# Nanobody mutations at the interface with CutA

The target was the divalent-cation tolerance protein CutA from a Saprospiraceae bacterium. Its site comprised strands bearing aromatic and acidic side chains, together with neighbouring loops.

Target sequence: MGICLVYVTNESKEKARSLVDQIVNEKLAACANVFPIESAYWWQGSIVRDHEVVSIFKTLPEHWEPLRDRISEIHPYEVPCIMKIEVEANESYRQWIVDSVLPI

Starting nanobody (VHH) sequence: QVQLVEYGGGSVQAGGYLRLSCVASGSTFSISIMGWYRQAPGKERELVASILKSGSIKYADSVKGRFTISRDNAKNTVYLQMNSLKPEDTAVYYCAAGRRSGGITTYWGQGTQVTVSS

A model of the two together, with the target as the first chain:
């Protein structure tokens, strides 16, 4: 079994930190990485380049749905970007994630 | 659920100035971009200027050096200072706002008429 990464975009570092604190305290994810990004999107006839902050939560595949749903409840966006990526990890790291999240 | 209201339109002689403002109300969280568009009779709506919450600005070539966009994030208000006005600036000016929410939703004001007479 692998692990589940959950990719979430946030308006700012402060908003990302708040979300991470809530989710990790609830043990829905073992940890999260937070980093700034540049995004580009089409808006009204041109490409806009803007800044966002990504949080990537590290959890188990079976935690995807409860984590997705909890993020949807507390994320300030109306329709937040929440995506999963299933990956393999080294066994000791995977076991640490297992020990860090609430059992289903 | 964002409402945009424009102020400051009117008539002015060529070479004059006007200042437009647009106030956003309602669900104003995550308004990432605000801007001004204009539409003259028989023409398509075109960008005049836009400004990100961060302060990054874009202008149409036709207004560079004459128009200045600015934004007060605390008041959810965008301004357009229009100097050295020309008859070809005559148009309905629309406020636009892009609200980020996983994608982007665009809101428009009702428009305000600017008329520049020669």
């Amino acid at each position: 079994m692998g692990i589940c990464l959950v990719y979430v975009t946030n308006e700012s570092k402060e908003k990302a930190r708040s979300l991470v604190d809530q989710i990790v305290n609830e043990k829905l994810a073992a940890c999260a990485n937070v980093f700034p990004i540049e995004s580009a999107y089409w808006w009204q006839g041109s490409i806009v380049r803007d800044h966002e902050v990504v949080s990537i939560f590290k959890t188990l595949p079976e935690h995807w749905e409860p984590l997705r749903d909890r993020i949807s409840e507390i994320h300030p966006y109306e329709v937040p970007c929440i995506m999963k990526i299933e990956v393999e990890a080294n066994e000791s790291y995977r076991q640490w994630i297992v020990d860090s999240v609430l059992p289903i | 659920q964002v409402q945009l209201v424009e102020y400051g339109g009117g008539s002015v002689q060529a070479g004059g100035y006007l200042r437009l403002s647009c106030v956003a109300s309602g669900s104003t969280f995550s308004i990432s971009i605000m801007g001004w568009y204009r539409q003259a009779p028989g023409k398509e709506r075109e960008l005049v200027a836009s400004i990100l919450k961060s302060g990054s600005i874009k202008y149409a070539d036709s207004v560079k050096g004459r128009f200045t966009i600015s934004r007060d994030n605390a008041k959810n208000t965008v301004y357009l200072q229009m100097n050295s006005l020309k008859p070809e600036d005559t148009a309905v000016y629309y406020c636009a706002a892009g609200r980020r929410s996983g994608g982007i939703t665009t809101y428009w004001g009702q428009g305000t008429q600017v008329t520049v007479s020669s």

All structures were computed, and every effect reported here rests on a model's assessment of the interface rather than on measurement. Each mutant was built on and compared with the best design so far, called the reference. Mutations were always in the nanobody, which was numbered sequentially rather than by an antibody scheme.

## Methionine in place of Ile33, tyrosine in place of Arg100, valine in place of Ile104

Ile33 (CDR1) lay against target Trp43 and Val48. In CDR3, Arg100 formed a salt bridge with target Glu52, and Ile104 met target Tyr41 and Trp43. The mutant underperformed in silico. It could not be placed reliably, although losing the charge opposite Glu52 was one plausible cost.

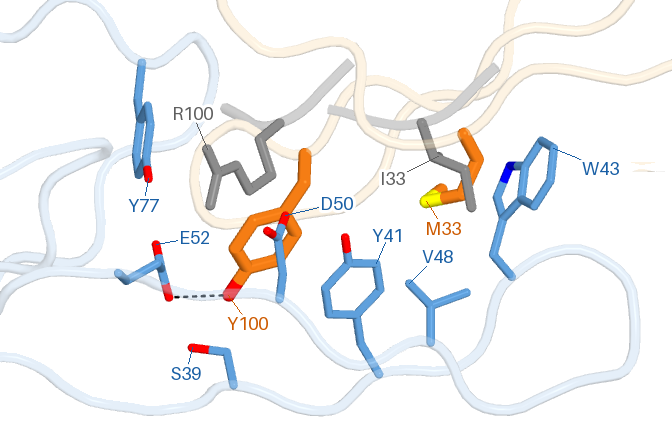
Tyrosine in place of Arg100 and methionine in place of Ile33 near target Trp43, Val48 and Glu52, with old side chains gray, new ones orange and target residues blue. The close-ups each come from a single predicted structure, whose polar contacts are dashed; the text counts only contacts that most of the models share.

## Tyrosine in place of Phe29, alanine in place of Ile33, threonine in place of Gly102

Phe29 (CDR1) rested on target Pro76, Ile33 covered target Trp43 and Val48, and Gly102 (CDR3) grazed target Tyr77 and Val79. The modelled interface deteriorated sharply. No dependable binding geometry emerged; alanine may have left the nonpolar patch uncovered.

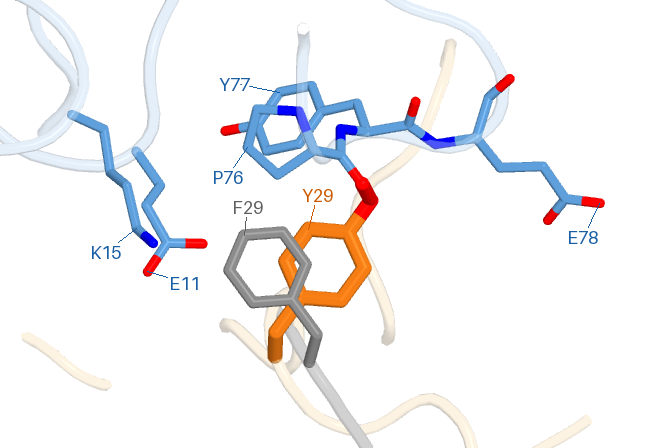
Tyrosine in place of Phe29, with target Pro76, Tyr77 and Glu78.

## Tyrosine in place of Ala96, tryptophan in place of Ile104

Both original CDR3 residues contacted target Trp43, and Ile104 also reached target Tyr41. The pair was predicted to destabilize the complex greatly. The pose was uncertain, but the added rings may have crowded the target's own aromatics.

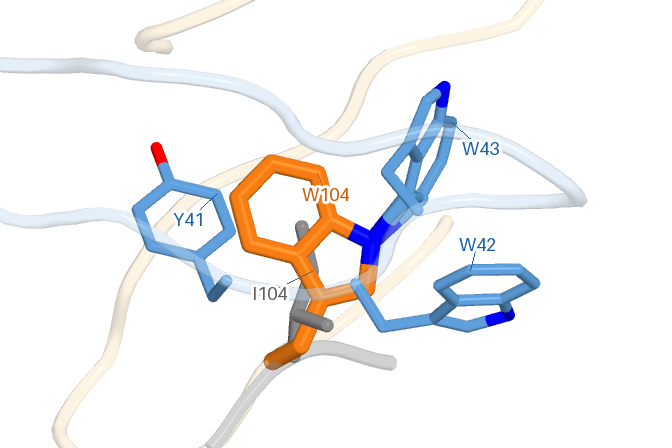
Tryptophan in place of Ile104, with target Tyr41, Trp42 and Trp43.

## Phenylalanine in place of Leu52, tyrosine in place of Gly98, leucine in place of Ser101

Leu52 (CDR2) leaned on target Asp50, and Gly98 (CDR3) skimmed target Trp43. Ser101 (CDR3) nestled against target Tyr77 and Glu78, with a backbone hydrogen bond to target Val79. The modelled interaction became much weaker. No trustworthy pose was found, possibly because every mutation added bulk.

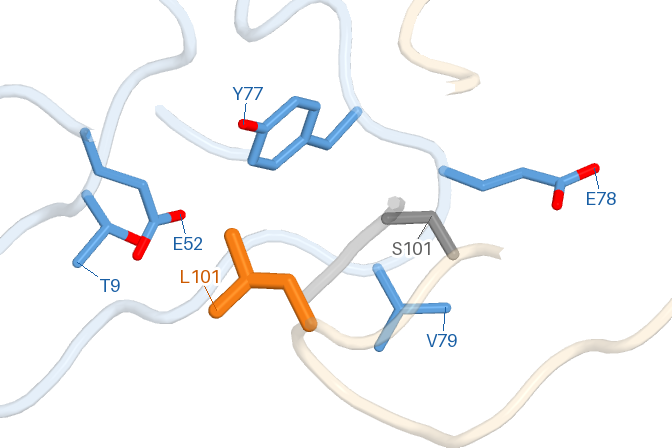
Leucine in place of Ser101, overlaid on the reference pose, with target Tyr77, Glu78 and Val79.

## Alanine in place of Ser32, leucine in place of Lys53, serine in place of Gly102

Ser32 (CDR1) hydrogen-bonded to target Tyr41, Lys53 (CDR2) paired with target Glu11, and Gly102 lay at the edge of target Tyr77 and Val79. These mutations were expected to reduce affinity. The new contacts were unresolved, though alanine and leucine lacked the groups needed for the former polar bonds.

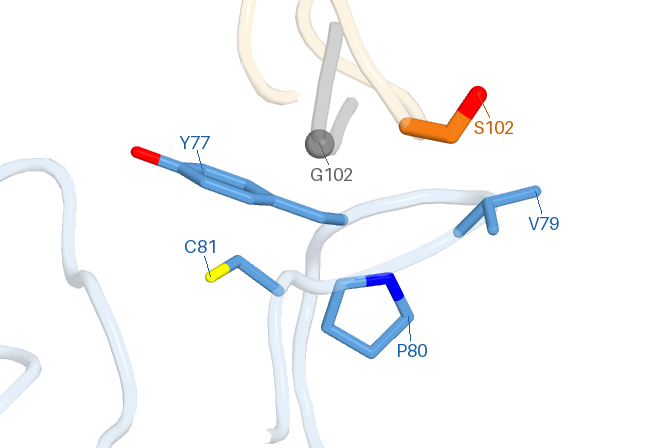
Serine in place of Gly102, with target Tyr77 and Val79.

## Histidine in place of Ser32, methionine in place of Gly98, lysine in place of Arg100

Ser32 bonded to target Tyr41, Gly98 scarcely reached target Trp43, and Arg100 paired with target Glu52. The modelled interface improved, and this mutant became the reference.

His32 contacted and hydrogen-bonded to target Asp50. Met98 lay across target Tyr41 and Trp43, while Lys100 kept the salt bridge and also rested on Tyr41. Flexible methionine plausibly filled space that glycine had left empty, although no mutation was tested alone. The gain came despite lost contacts from nanobody Phe29, Ser30 and Tyr37 to target Pro76, Glu11 and Trp43, respectively.

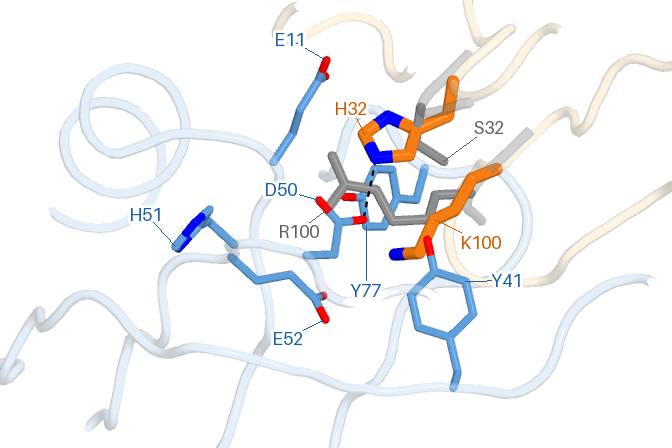
Lysine in place of Arg100 and histidine in place of Ser32, with target Tyr41, Asp50 and Glu52.

## Phenylalanine in place of Ile33, tryptophan in place of Leu52, valine in place of Ser101

Ile33 and Leu52 now shared target Val48, with Ile33 also on target Trp43. Ser101 adjoined target Tyr77 and hydrogen-bonded to the backbone of target Glu78 and Val79. The mutant underperformed badly in silico. Its placement was unreliable; the aromatics may have competed for room, and valine lacked serine's hydroxyl.

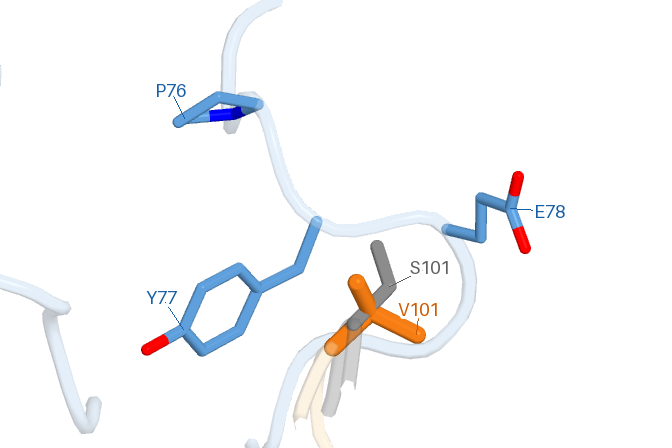
Valine in place of Ser101, with target Pro76, Tyr77 and Glu78.

## Tryptophan in place of Phe29, asparagine in place of Ala96, alanine in place of Gly102

Phe29 no longer had a steady partner. Ala96 only brushed target Trp43, as Gly102 did target Tyr77 and Val79. A large destabilization of the complex was predicted. No pose could be trusted, and the slight original contacts did not explain the loss.

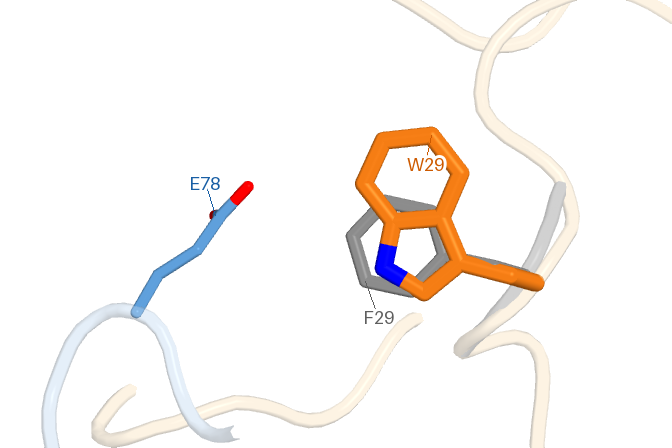
Tryptophan in place of Phe29, overlaid on the reference pose, with target Glu78.

## Threonine in place of Ser30, glutamine in place of Lys58

Ser30 (CDR1) made no lasting contact, and Lys58 (CDR2) lightly touched target Ser46 and Ile47. The modelled interaction grew stronger, so both mutations were carried forward. The new residues remained equally peripheral. Nanobody Leu52 regained contact with target Asp50, while His32 kept only its hydrogen bond there. These shifts did not clearly account for the gain.

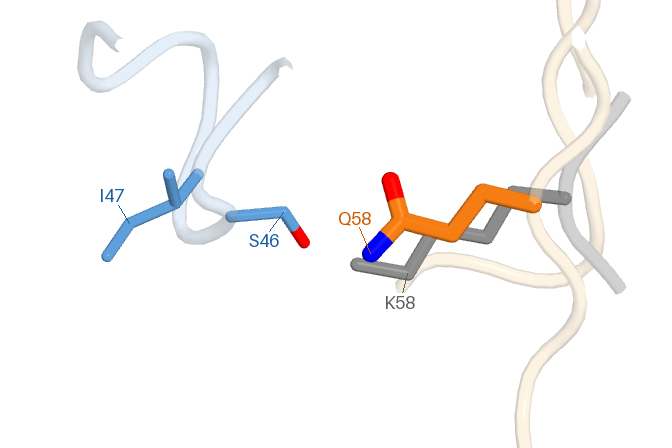
Glutamine in place of Lys58, with target Ser46 and Ile47.

## Isoleucine in place of Thr28, leucine in place of Ile31, leucine in place of Ile104

Thr28 and Ile31 (CDR1) had no persistent target partners, whereas Ile104 rested on target Tyr41. The modelled interface was essentially unchanged, and the reference stood. Leu104 preserved the Tyr41 contact, as suited a similar aliphatic side chain, and the others stayed unengaged.

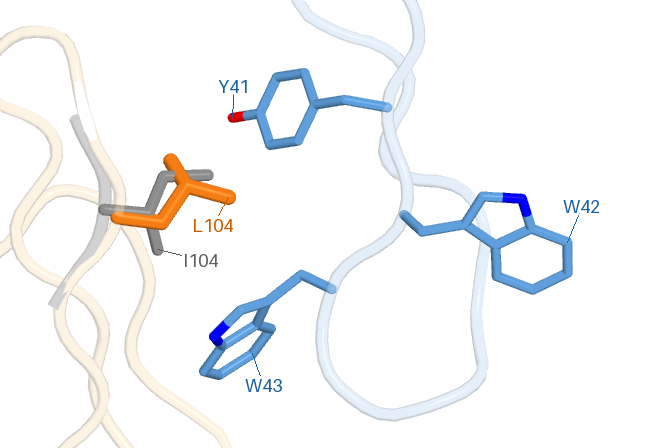
Leucine in place of Ile104, with target Tyr41, Trp42 and Trp43.

## Phenylalanine in place of Ile33, arginine in place of Lys100, valine in place of Gly103

Ile33 spanned target Trp43 and Val48, Lys100 engaged target Tyr41 and Glu52, and Gly103 (CDR3) just reached target Val79. The combination was expected to reduce affinity substantially.

Arg100 bridged target Asp50 and Glu52, and Val103 settled against Val79. However, Phe33 missed Val48, nanobody Leu52 left Asp50, and nanobody Thr106 lost target Gln44. The rigid ring may have shifted the interface enough to outweigh the new contacts.

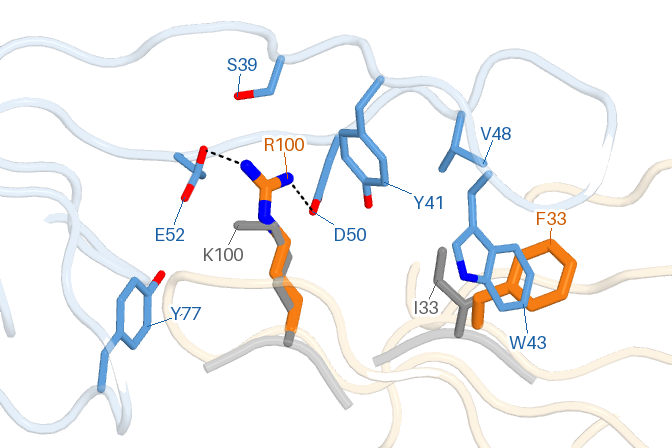
Arginine in place of Lys100 and phenylalanine in place of Ile33, with target Trp43, Val48, Asp50 and Glu52.

## Isoleucine in place of Thr28, leucine in place of Ile31

Neither original residue held a steady target contact. The mutant performed about as well as the reference in silico and was not retained. Both replacements also went without partners. The similar earlier result with Leu104 included suggested that leucine there was neutral too.

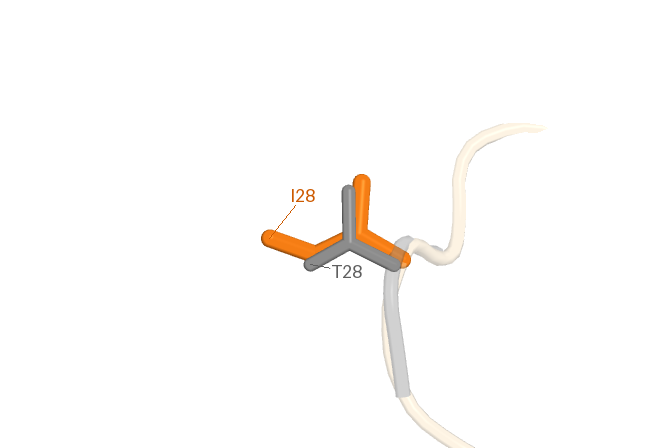
Isoleucine in place of Thr28, with no target residue close enough to be drawn.

## Asparagine in place of Arg99, tryptophan in place of Ser101, tryptophan in place of Thr106

In CDR3, Arg99 formed a salt bridge with target Glu78, and Ser101 bonded to the adjoining target backbone. Thr106 contacted and hydrogen-bonded to target Trp43 and Gln44. The modelled interface deteriorated severely. No reliable arrangement was obtained; tryptophan probably fitted poorly where small hydroxyl-bearing residues had been.

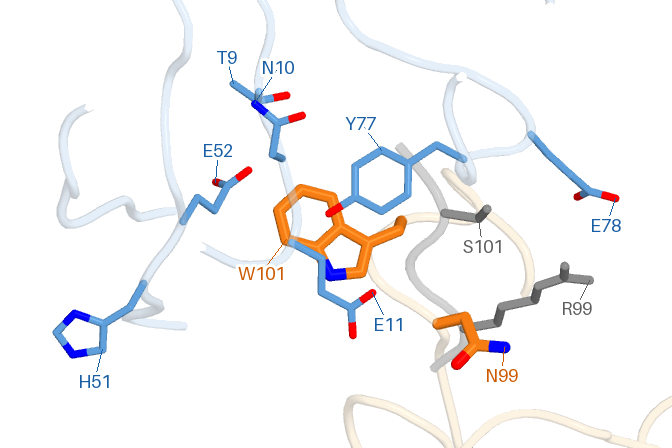
Tryptophan in place of Ser101 and asparagine in place of Arg99, overlaid on the reference pose, with target Glu52, Tyr77 and Glu78.

## Glycine in place of His32, phenylalanine in place of Arg99, tryptophan in place of Ser101

His32 hydrogen-bonded to target Asp50, while Arg99 and Ser101 held the target loop around Glu78. A far weaker interaction was modelled. The pose was again doubtful, but stripping polar partners from these acidic residues offered a likely explanation.

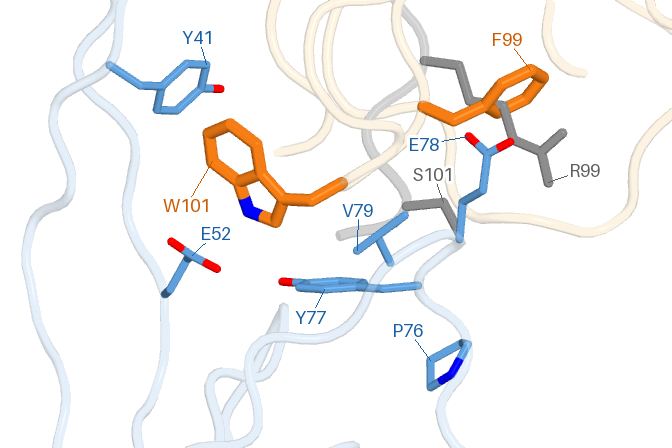
Tryptophan in place of Ser101 and phenylalanine in place of Arg99, with target Tyr77, Glu78 and Val79.

## Arginine in place of Ile33, histidine in place of Arg99, leucine in place of Ser101

Ile33 covered target Trp43 and Val48, Arg99 paired with target Glu78, and Ser101 sat against target Tyr77 and Glu78. The mutations were predicted to destabilize the complex markedly.

Arg33 kept its position's contacts and added hydrogen bonds to target Tyr41 and the Arg49 backbone. His99 disengaged, and Leu101 retained its backbone bonds but lost Tyr77 and the side-chain bond to Glu78. Nanobody Tyr37 shifted its hydrogen bond from target Gln44 to Trp43. The loosened hold on the Glu78 loop, or a charge on the nonpolar patch, may have been responsible.

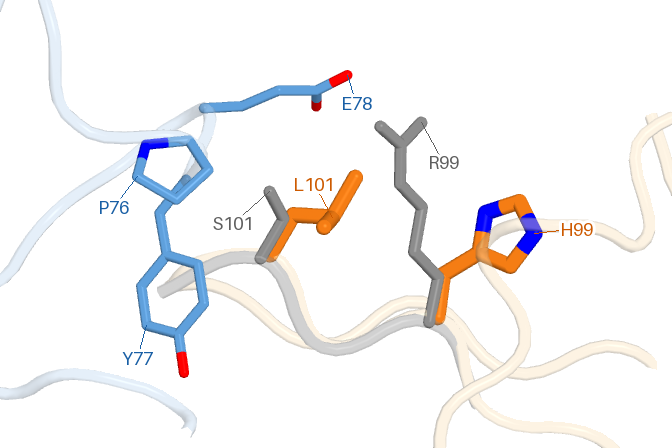
Leucine in place of Ser101 and histidine in place of Arg99, with target Pro76, Tyr77 and Glu78.

## Serine in place of Arg99, glutamine in place of Ser101, phenylalanine in place of Gly102

Arg99 paired with target Glu78, Ser101 bonded to the backbone of target Glu78 and Val79, and Gly102 bordered target Tyr77 and Val79. This mutant underperformed the reference in silico.

Ser99 had no steady partner. Gln101 kept the backbone pairing and bonded to the target Pro76 backbone, while Phe102 lay against Glu78. Nanobody His32 moved from target Asp50 to Tyr77, and Lys100 picked up Asp50. These additions apparently did not offset the lost salt bridge and serine hydroxyl.

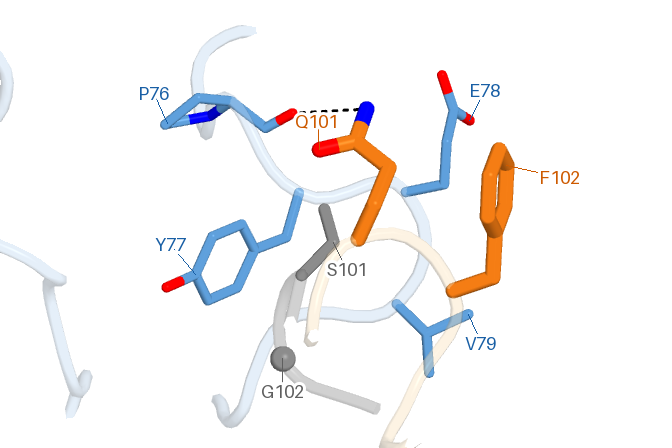
Glutamine in place of Ser101 and phenylalanine in place of Gly102, with target Pro76, Tyr77, Glu78 and Val79.

## Leucine in place of each of Ile31, Gly103 and Ile104

Ile31 had no regular partner, Gly103 made marginal contact with target Val79, and Ile104 lay on target Tyr41. The mutations were expected to enhance affinity, and the mutant became the reference.

Leu103 rested against Val79, Leu104 stayed on Tyr41, and Leu31 remained unengaged. Nanobody Lys100 gained a salt bridge to target Asp50, while Ser101 lost its side-chain bond to the target Glu78 backbone. Because Leu31 and Leu104 had appeared neutral, the nonpolar contact from Leu103 was the likeliest source of the gain, although it was never tested alone.

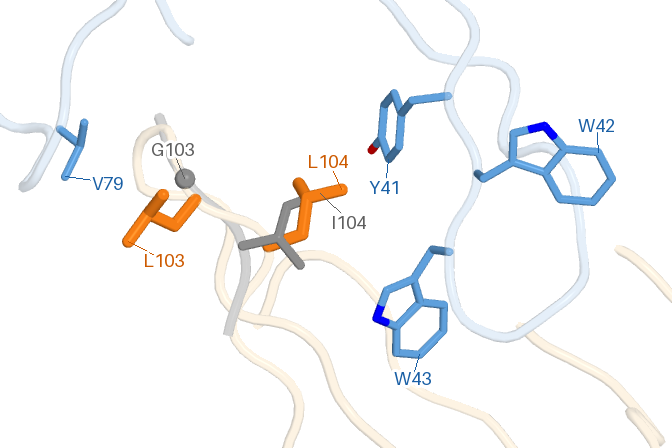
Leucine in place of Ile104 and of Gly103, with target Tyr41, Trp43 and Val79.

## The resulting design and what the target favored

This last mutant was the best overall, carrying Thr30, Leu31, His32, Gln58, Met98, Lys100, Leu103 and Leu104. It far outperformed the starting nanobody in silico, with a moderately confident predicted interface.

Final sequence: QVQLVEYGGGSVQAGGYLRLSCVASGSTFTLHIMGWYRQAPGKERELVASILKSGSIQYADSVKGRFTISRDNAKNTVYLQMNSLKPEDTAVYYCAAMRKSGLLTTYWGQGTQVTVSS

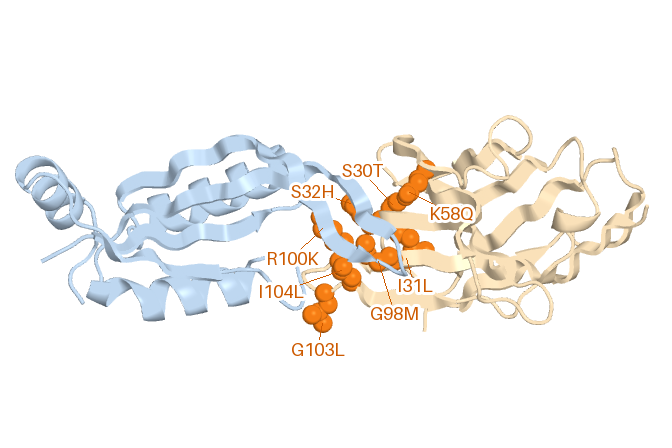
The final complex, with the target pale blue, the nanobody pale orange and side chains that differ from the start as orange spheres.

The predictions favored aliphatic or flexible nonpolar side chains over target Tyr41, Trp43, Val48 and Val79, supplied by nanobody Ile33, Leu52, Met98, Leu103 and Leu104. The acidic residues suited positive charges or hydrogen-bond donors: nanobody Lys53 met target Glu11, His32 met Asp50, and Lys100 met both Asp50 and Glu52. Small hydroxyl-bearing residues fitted at nanobody position 101, beside target Glu78 and Val79, and at 106, beside target Trp43 and Gln44. Framework Tyr37 and Trp108 also flanked Gln44.

The predictions argued against aromatics at nanobody positions 33, 52 and 96, and against enlarging Ser101 or Gly102. Every mutant replacing Ile33 or Arg99 also underperformed, although the Arg99 salt bridge was not among the final model's contacts. Because mutations were made in groups, these preferences remained inferences about individual positions.